# Notebook: a nanobody against a NifB/NifX family cluster-binding protein

A tyrosine on one strand of the target is the landmark of this site. It offers a flat aromatic face with a polar edge, and several side chains of the starting binder gather on it. Beside it runs a helix rich in phenylalanine, lysine and arginine, so a binder here meets grease and positive charge together. A glutamate on a strand supplies a negative spot.

The target is a NifB/NifX family molybdenum-iron cluster-binding protein from Sporomusaceae, possibly one domain of a longer chain. The binder is a nanobody, numbered here sequentially along the chain.

Structures and outcomes alike are computed; nothing in this notebook is a measured affinity.

Target sequence: MARKVAIASSDGVFINQHFGRAQQFQIYALDAQLQKFVLEEVRQTQGICSQQQHQPSLLSEKVAALSDCQMVLASRIGPGAADALLERGIEPYVVADFIEDALEKIAVFWQRQRRFFS

Starting binder sequence: QVQLQESGGGLVQAGGSLRLSCAKSGRGFSLYEMGWFRQAPGKEREFVAAIMLLFGNTNYADSVKGRFTILRDKGMNTAYLQMNSLEPEDTAVYYCAARVRSLATGKFYQFWGQGTQVTVSS

Predicted starting complex, target first:
Amino acid sequence: MARKVAIASSDGVFINQHFGRAQQFQIYALDAQLQKFVLEEVRQTQGICSQQQHQPSLLSEKVAALSDCQMVLASRIGPGAADALLERGIEPYVVADFIEDALEKIAVFWQRQRRFFS
Amino acid sequence: QVQLQESGGGLVQAGGSLRLSCAKSGRGFSLYEMGWFRQAPGKEREFVAAIMLLFGNTNYADSVKGRFTILRDKGMNTAYLQMNSLEPEDTAVYYCAARVRSLATGKFYQFWGQGTQVTVSS
């Protein structure tokens, strides 16, 4: 039920990590009653260096580890990773912003979508 | 159902400008991305520009960078293609396309407009 966003961040404040190189993701879940994102966990993932981005099994495992999320935000996402995320129904976004500001935008967007299409 | 309607095409002199609009209508899926493609006579359809609607990230074909700008409205129902410094080689039918959320399966655009003719005379 909860809508989740995975954020590539090393400091929990700014979206500052490459998707492929990130070793942790901040997992935020939208609390439907509060209409606010709440940090659910910091999820560890394997880092993939740029030389390894052509190894589909490593990328597939990283994407699968985030399969409960509807969106992934990172400061950079390579085209192969973006394709893999989209194939799993996970929307990739390249965003260099404070986590709080990005999450507020997503919450507003999802609320408008619910009203517009309900 | 998502429906896309292009407008703003026409005849223009080389060096001129046009602004195409694509409006989403109908009930259904929310959009992840809207884009523009074009097809000249005898050629394969090619990518022109796209915008991811939530954060406004854009992508352009090399042939139009610096000349074309893709924009969206705040309601995320309309995409625009501002085309400046038009050349005869830009002559084509321009198609609006959209990729829906929650059903995004790879790189495919699921909905397409009917197309609008752009003709650039020398």

The landmark is target Tyr93, the glutamate is Glu91, and the helix carries Lys105, Phe109, Arg112, Phe116 and Phe117. In the starting model, binder Leu54 and Phe55 (CDR2) lie against Tyr93, and Arg101 (CDR3) forms a salt bridge with Glu91. Each mutant below is compared with the parent sequence, meaning the best design so far.

## 1. L53P + L54I + L103I

The predicted effect of L53P + L54I + L103I on binding, judged against the parent sequence, is an improvement. In CDR2, Leu53 has no steady target contact, while Pro53 rests on target Phe109. Ile54 keeps Leu54's contacts with Met71, Tyr93 and Phe109 and adds Lys105. Residue 103, in CDR3, touches nothing steadily before or after. The pose shifts: binder Leu31 gains Phe109, Arg112 and Gln113, while Tyr32 loses Glu91 and its hydrogen bond to the backbone of Pro92. Added nonpolar contact around Phe109 probably helps, but the edits are not separated. This mutant becomes the parent sequence.

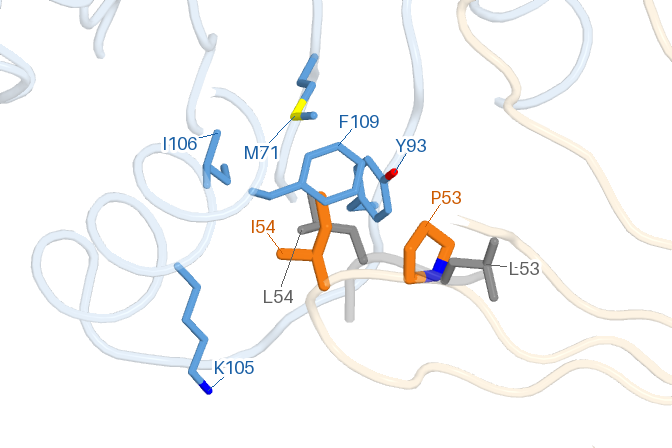
Close-up of L53P and L54I, with the old side chains in gray, the new ones in orange and target residues, including Tyr93, Lys105 and Phe109, in blue. The close-ups each come from a single predicted structure, whose polar contacts are dashed; some don't hold up in repeat predictions, and the text doesn't count them.

## 2. L31V + I54M

Within the binder, the L31V + I54M change is predicted to decrease affinity for the target, and by a large margin. In the parent sequence, Leu31 (CDR1) touches target Phe109, Arg112, Gln113, Phe116 and Phe117, and Ile54 (CDR2) touches Met71, Tyr93, Lys105 and Phe109. The mutant's placement cannot be modelled reliably, so its new contacts are unknown. Both replacements are still nonpolar, so loss of grease alone does not explain the drop, and the pair leaves the blame unassigned. The parent sequence stays.

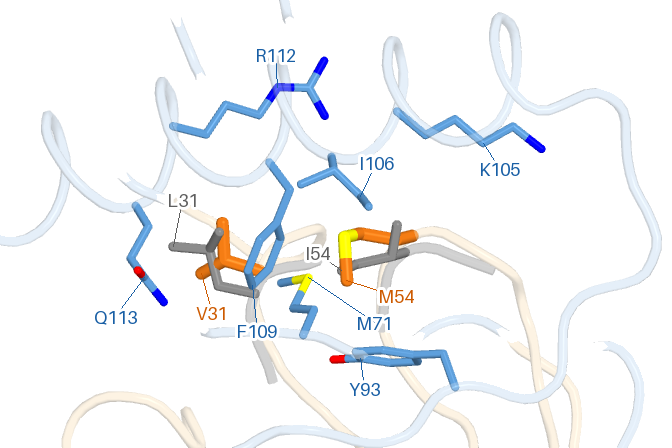
Close-up of L31V and I54M, with target residues including Tyr93, Phe109 and Arg112.

## 3. R27K

My guess is that R27K leaves predicted binding about unchanged. Arg27 sits in CDR1 and only grazes target Phe116; Lys27 does the same. Both side chains are long and positively charged, which probably explains why the swap matters so little in this pose. The parent sequence stays.

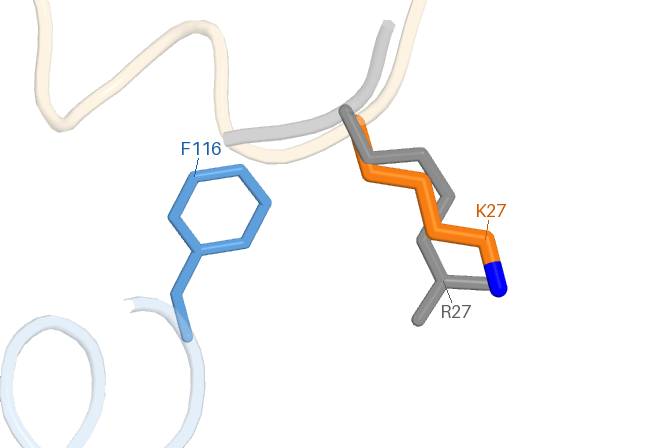
Close-up of R27K, with target Phe116.

## 4. L31Y

A change is made to the binder: L31Y. The predicted outcome for binding is a steep decline. Tyr31 still meets target Phe109, Gln113 and Phe116, but Leu31's contacts with Arg112 and Phe117 are gone. The larger, more polar tyrosine probably fits this patch less well than leucine, though the modest contact loss does not fully account for so large a drop. The parent sequence stays.

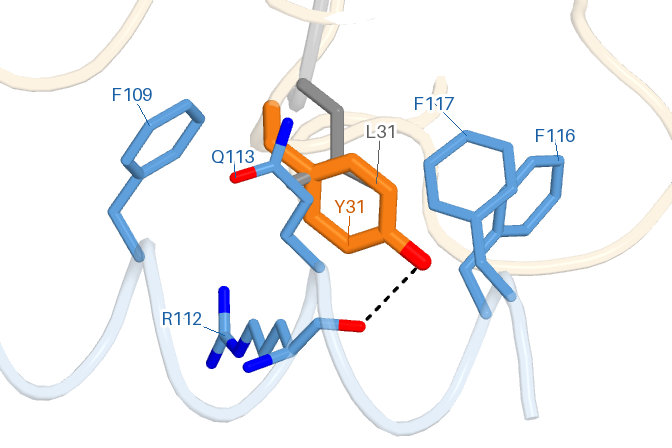
Close-up of L31Y, with target residues including Phe109, Arg112, Phe116 and Phe117.

## 5. L31V

Summary line: L31V and predicted binding to the target. Direction: downward, plainly but not drastically. Val31 keeps target Phe109 and Phe116 and loses Arg112, Gln113 and Phe117. Neighboring Tyr32 picks up Phe116, which does not make up the difference. Valine is nonpolar like leucine but shorter, so reduced reach is the likely reason. This single edit also sheds light on L31V + I54M, where the predicted loss is larger than L31V gives alone. The parent sequence stays.

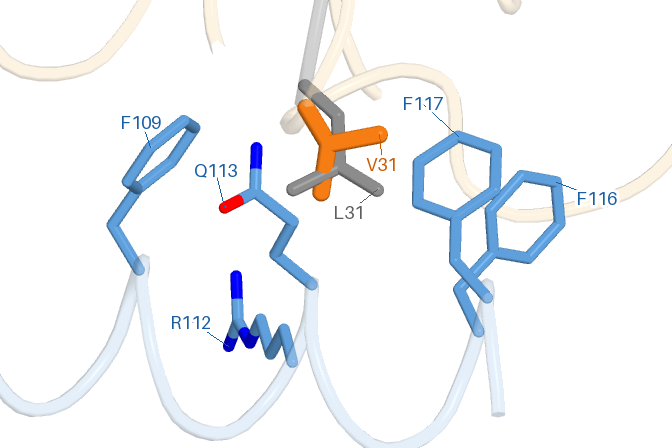
Close-up of L31V, with target residues including Phe109, Arg112, Phe116 and Phe117.

## 6. L31Y + Y32N + V100I

The predicted effect of L31Y + Y32N + V100I on binding, judged against the parent sequence, is a large reduction. Before the edits, Leu31 covers the helix, Tyr32 lightly brushes target Phe116 and Phe117, and Val100 (CDR3) rests on Phe117. Afterward no dependable placement emerges. L31Y is already predicted to be very costly by itself, so this result says little about Y32N or V100I. The parent sequence stays.

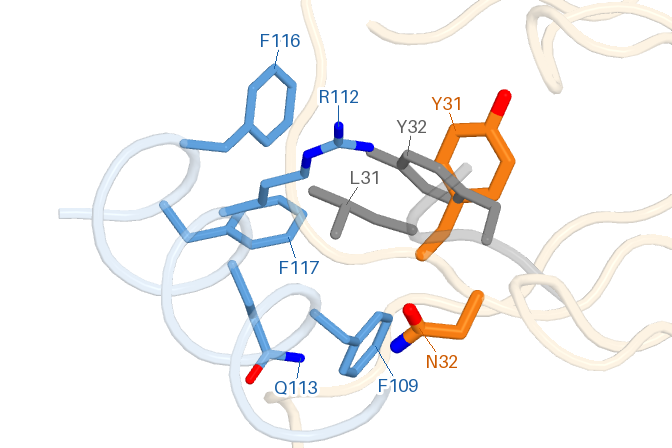
Close-up of L31Y and Y32N, the variant laid onto the earlier design's pose, with target residues including Phe109, Phe116 and Phe117.

## 7. I54V

Within the binder, the I54V change is predicted to decrease affinity for the target, a plain loss. Ile54 reaches target Met71, Tyr93, Lys105 and Phe109; Val54 holds only Phe109. Phe55 next door gains Leu73, without rescuing the prediction. The chemistry stays nonpolar and only the size falls, so the shorter side chain probably leaves this part of the site underfilled. The parent sequence stays.

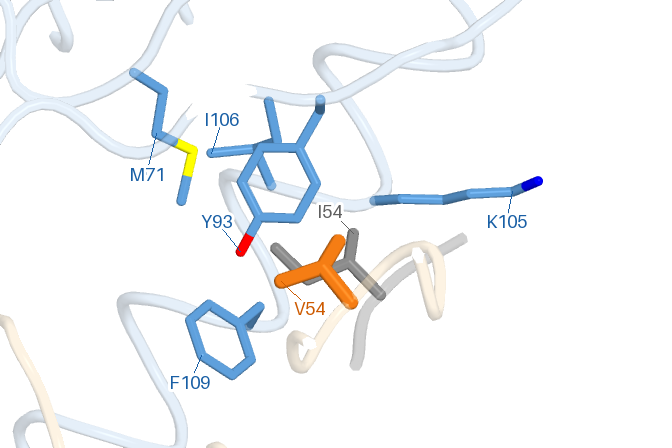
Close-up of I54V, with target residues including Met71, Tyr93, Lys105 and Phe109.

## 8. L31Q + I54W

My guess is that L31Q + I54W weakens predicted binding severely. The edits replace Leu31, which lies along target Phe109 and Phe116, and Ile54, which lies on Tyr93 and Phe109. The mutant has no trustworthy modelled position. Gln31 puts a polar group where a nonpolar one sat, and Trp54 is much bulkier than isoleucine; either could plausibly hurt, and the pair cannot say which does. The parent sequence stays.

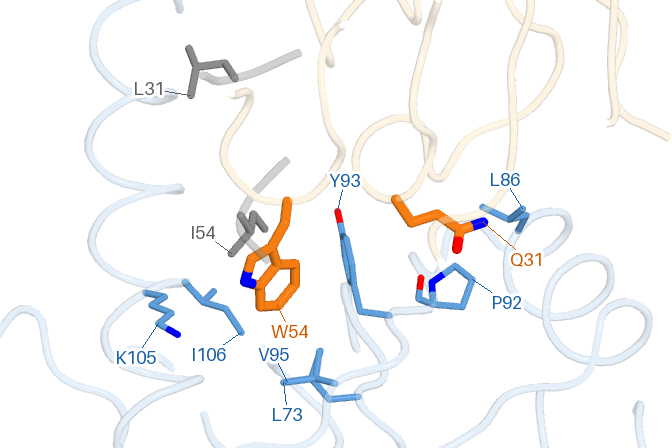
Close-up of L31Q and I54W, with target residues including Tyr93, Lys105 and Ile106.

## 9. R27K + F55M + V100M

A change is made to the binder: R27K + F55M + V100M. The predicted outcome for binding is a large decline. Phe55 (CDR2) is well buried in the parent sequence, against target Tyr93, Val95, Ala102, Lys105 and Ile106, and Val100 meets Phe117. The mutant's pose is unreliable. R27K is about neutral alone, so suspicion falls on F55M, V100M or their combination. Loss of the aromatic ring at 55 is one plausible cause. The parent sequence stays.

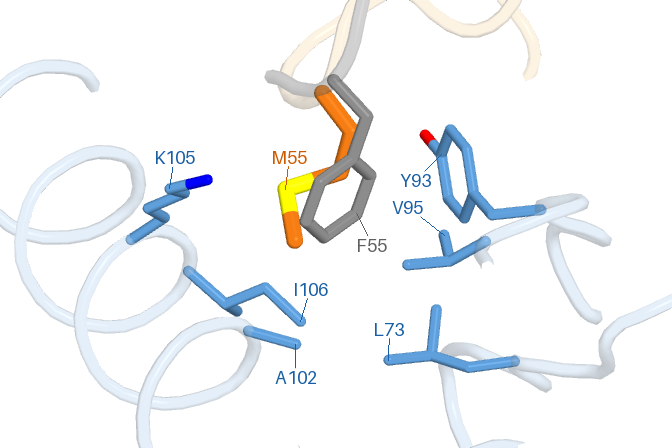
Close-up of F55M, with target residues including Tyr93, Val95, Lys105 and Ile106.

## 10. Y32R + N57T

Summary line: Y32R + N57T and predicted binding to the target. Direction: sharply downward. Tyr32 only skims target Phe116 and Phe117, while the side chain of Asn57 (CDR2) hydrogen-bonds to the backbone of Val94. After the edits the model commits to no clear placement. Y32R removes an aromatic ring and N57T removes an amide, and either loss may matter; the pair does not separate them. The parent sequence stays.

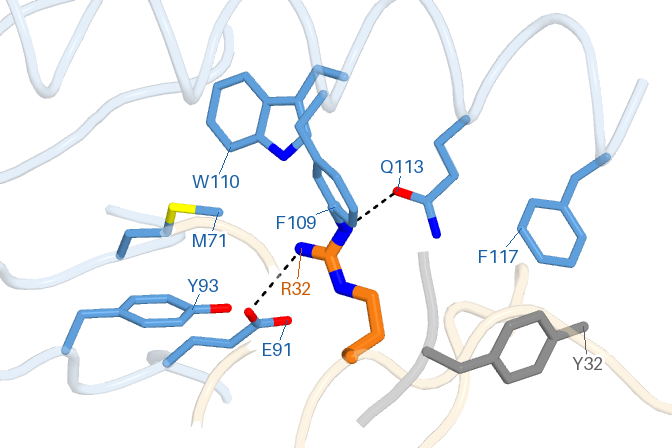
Close-up of Y32R, with target residues including Glu91, Tyr93, Phe109 and Phe117.

## 11. Y32L

The predicted effect of Y32L on binding, judged against the parent sequence, is a large reduction. This edit stands alone, so the loss belongs to position 32. Leu32 is nonpolar but lacks tyrosine's ring and hydroxyl, and the model again finds no convincing pose. Tyr32's slight contacts with target Phe116 and Phe117 do not explain so large an effect. The parent sequence stays.

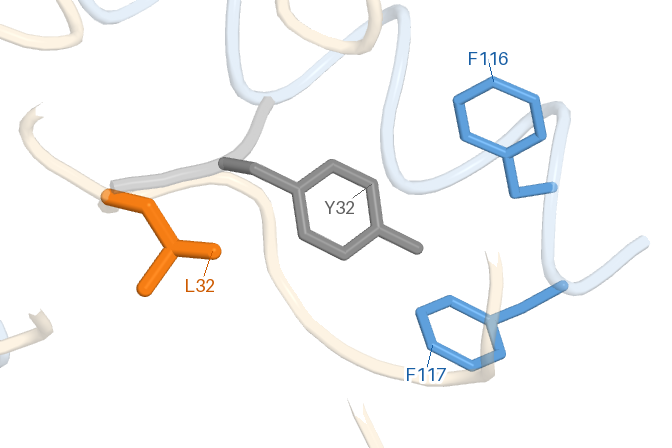
Close-up of Y32L, with target Phe116 and Phe117.

## 12. S30P + F55Y + R101Y

Within the binder, the S30P + F55Y + R101Y change is predicted to decrease affinity for the target greatly. Ser30 (CDR1) makes only glancing contact with target Phe109 and Arg112. Phe55 fills its nonpolar spot by Ile106, and Arg101 (CDR3) lies against Glu91. The mutant's pose cannot be relied on. R101Y removes a positive charge beside a glutamate, a likely cost, but the other two edits may contribute. The parent sequence stays.

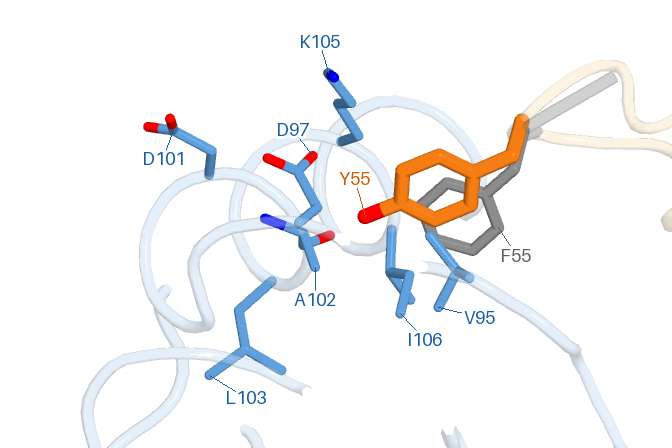
Close-up of F55Y, with target residues including Val95, Ala102, Lys105 and Ile106.

## 13. V100I + A104S

My guess is that V100I + A104S strengthens predicted binding. Val100 meets target Phe117; Ile100 meets both Phe116 and Phe117, while Leu31 gives up its own contact with Phe117. Residue 104, also in CDR3, has no steady target contact as alanine or serine. The larger nonpolar side chain at 100 is the likelier contributor, though A104S is never tested apart from it. This mutant becomes the parent sequence.

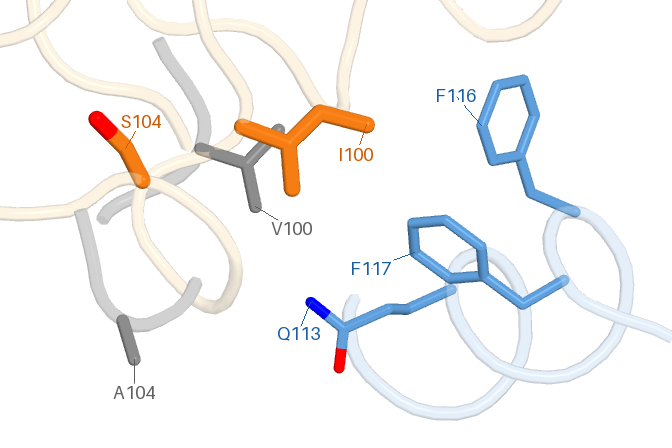
Close-up of V100I and A104S, with target Gln113, Phe116 and Phe117.

## 14. F108A

A change is made to the binder: F108A. The predicted outcome for binding is essentially no change. Phe108 is in CDR3 but has no steady contact with the target, and neither does Ala108. With no interface contact to lose, even this large cut in side-chain size seems to cost little. The parent sequence stays.

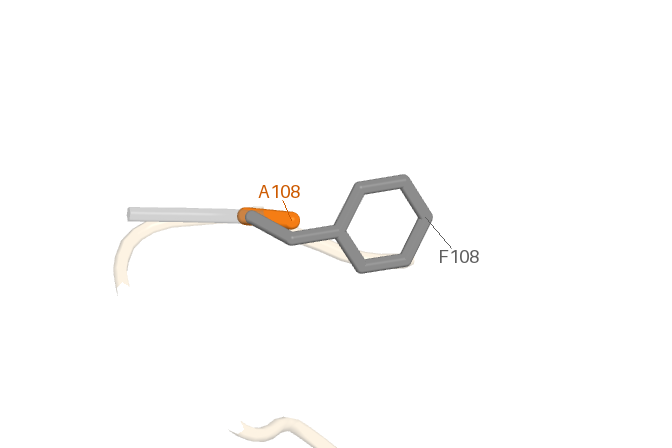
Close-up of F108A, where no target residue is close enough to be drawn.

## 15. Q110L

Summary line: Q110L and predicted binding to the target. Direction: upward. Neither Gln110 nor Leu110, in CDR3, touches the target steadily. The gains appear elsewhere: Arg99 forms a salt bridge with target Glu91, Arg101 also settles against Glu91, and Ile54 adds Ile106. Any benefit is therefore probably indirect, and the contacts do not show how residue 110 brings it about. This mutant becomes the parent sequence.

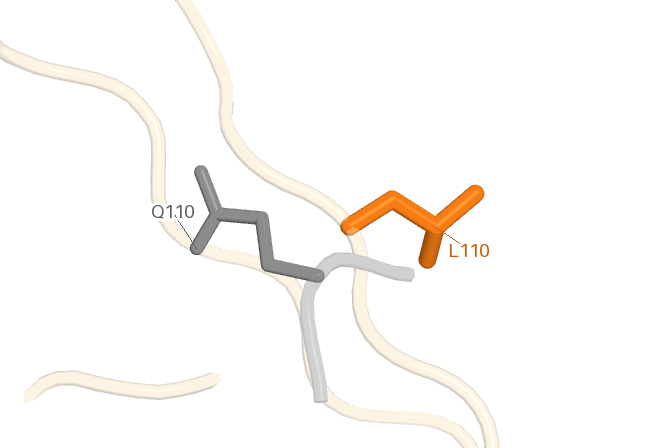
Close-up of Q110L, where no target residue is close enough to be drawn.

## 16. R27S + P53V + R99A

The predicted effect of R27S + P53V + R99A on binding, judged against the parent sequence, is a large reduction. Arg27's side chain now hydrogen-bonds to the backbone of target Phe116, and Ser27 loses that contact. Val53 only skims Phe109, where Pro53 sat firmly. Ala99 cannot form Arg99's salt bridge with Glu91. The pose shifts, and Leu31 loses Phe109, Arg112 and Gln113. Removing the positive charge opposite Glu91 is probably part of the cost, but the edits are not separated. The parent sequence stays.

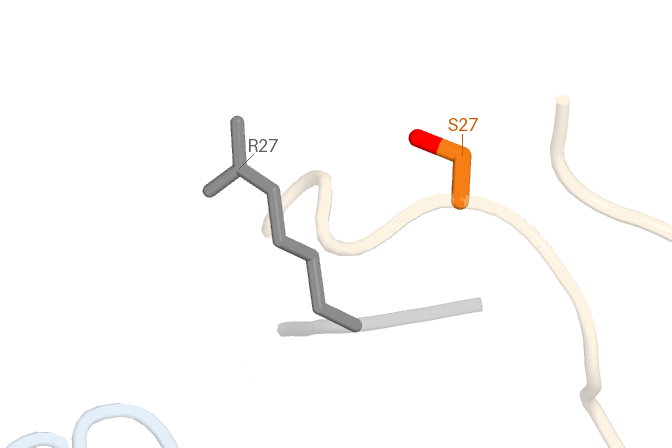
Close-up of R27S, the old binder laid onto the new pose, where no target residue is close enough to be drawn.

## Best design

The Q110L mutant is the overall best, predicted to be far better than the start. It carries L53P, L54I, V100I, L103I, A104S and Q110L.

Final binder sequence: QVQLQESGGGLVQAGGSLRLSCAKSGRGFSLYEMGWFRQAPGKEREFVAAIMPIFGNTNYADSVKGRFTILRDKGMNTAYLQMNSLEPEDTAVYYCAARIRSISTGKFYLFWGQGTQVTVSS

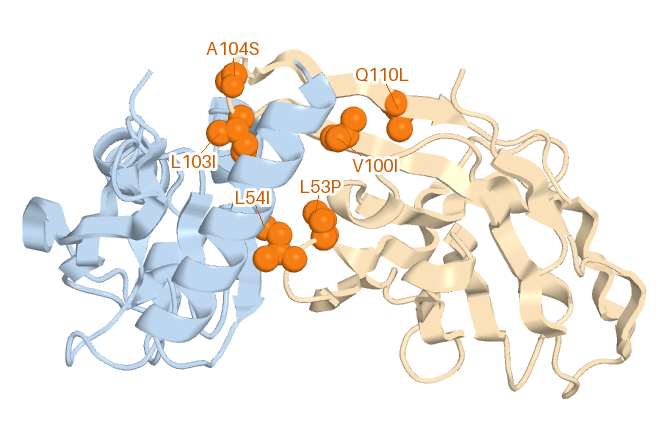
The whole final complex, target in pale blue and binder in pale orange, with side chains that differ from the start as orange spheres.

## What this target wants from a binder

The predictions favor a nonpolar CDR2 tip on target Tyr93 and Phe109. Isoleucine suits position 54: valine alone is predicted to be worse, and methionine and tryptophan appear only in failing pairs. Phenylalanine at 55 fills the spot by Val95 and Ile106; methionine and tyrosine there both sit in failing combinations, so the case for it is suggestive.

In CDR1, leucine at 31 is the best side chain tried, with valine too short and tyrosine worse still. Tyrosine at 32 looks essential, for reasons its contacts do not reveal. In CDR3, isoleucine at 100 appears to suit Phe116 and Phe117, and arginines at 99 and 101 answer Glu91.

What to avoid is trimming or enlarging the side chain at 31, shortening the one at 54, replacing Tyr32, and stripping positive charge near Glu91, although that last warning rests on combined edits. Position 108 appears free to vary, and position 110 shows that a residue without target contact can still matter to the prediction.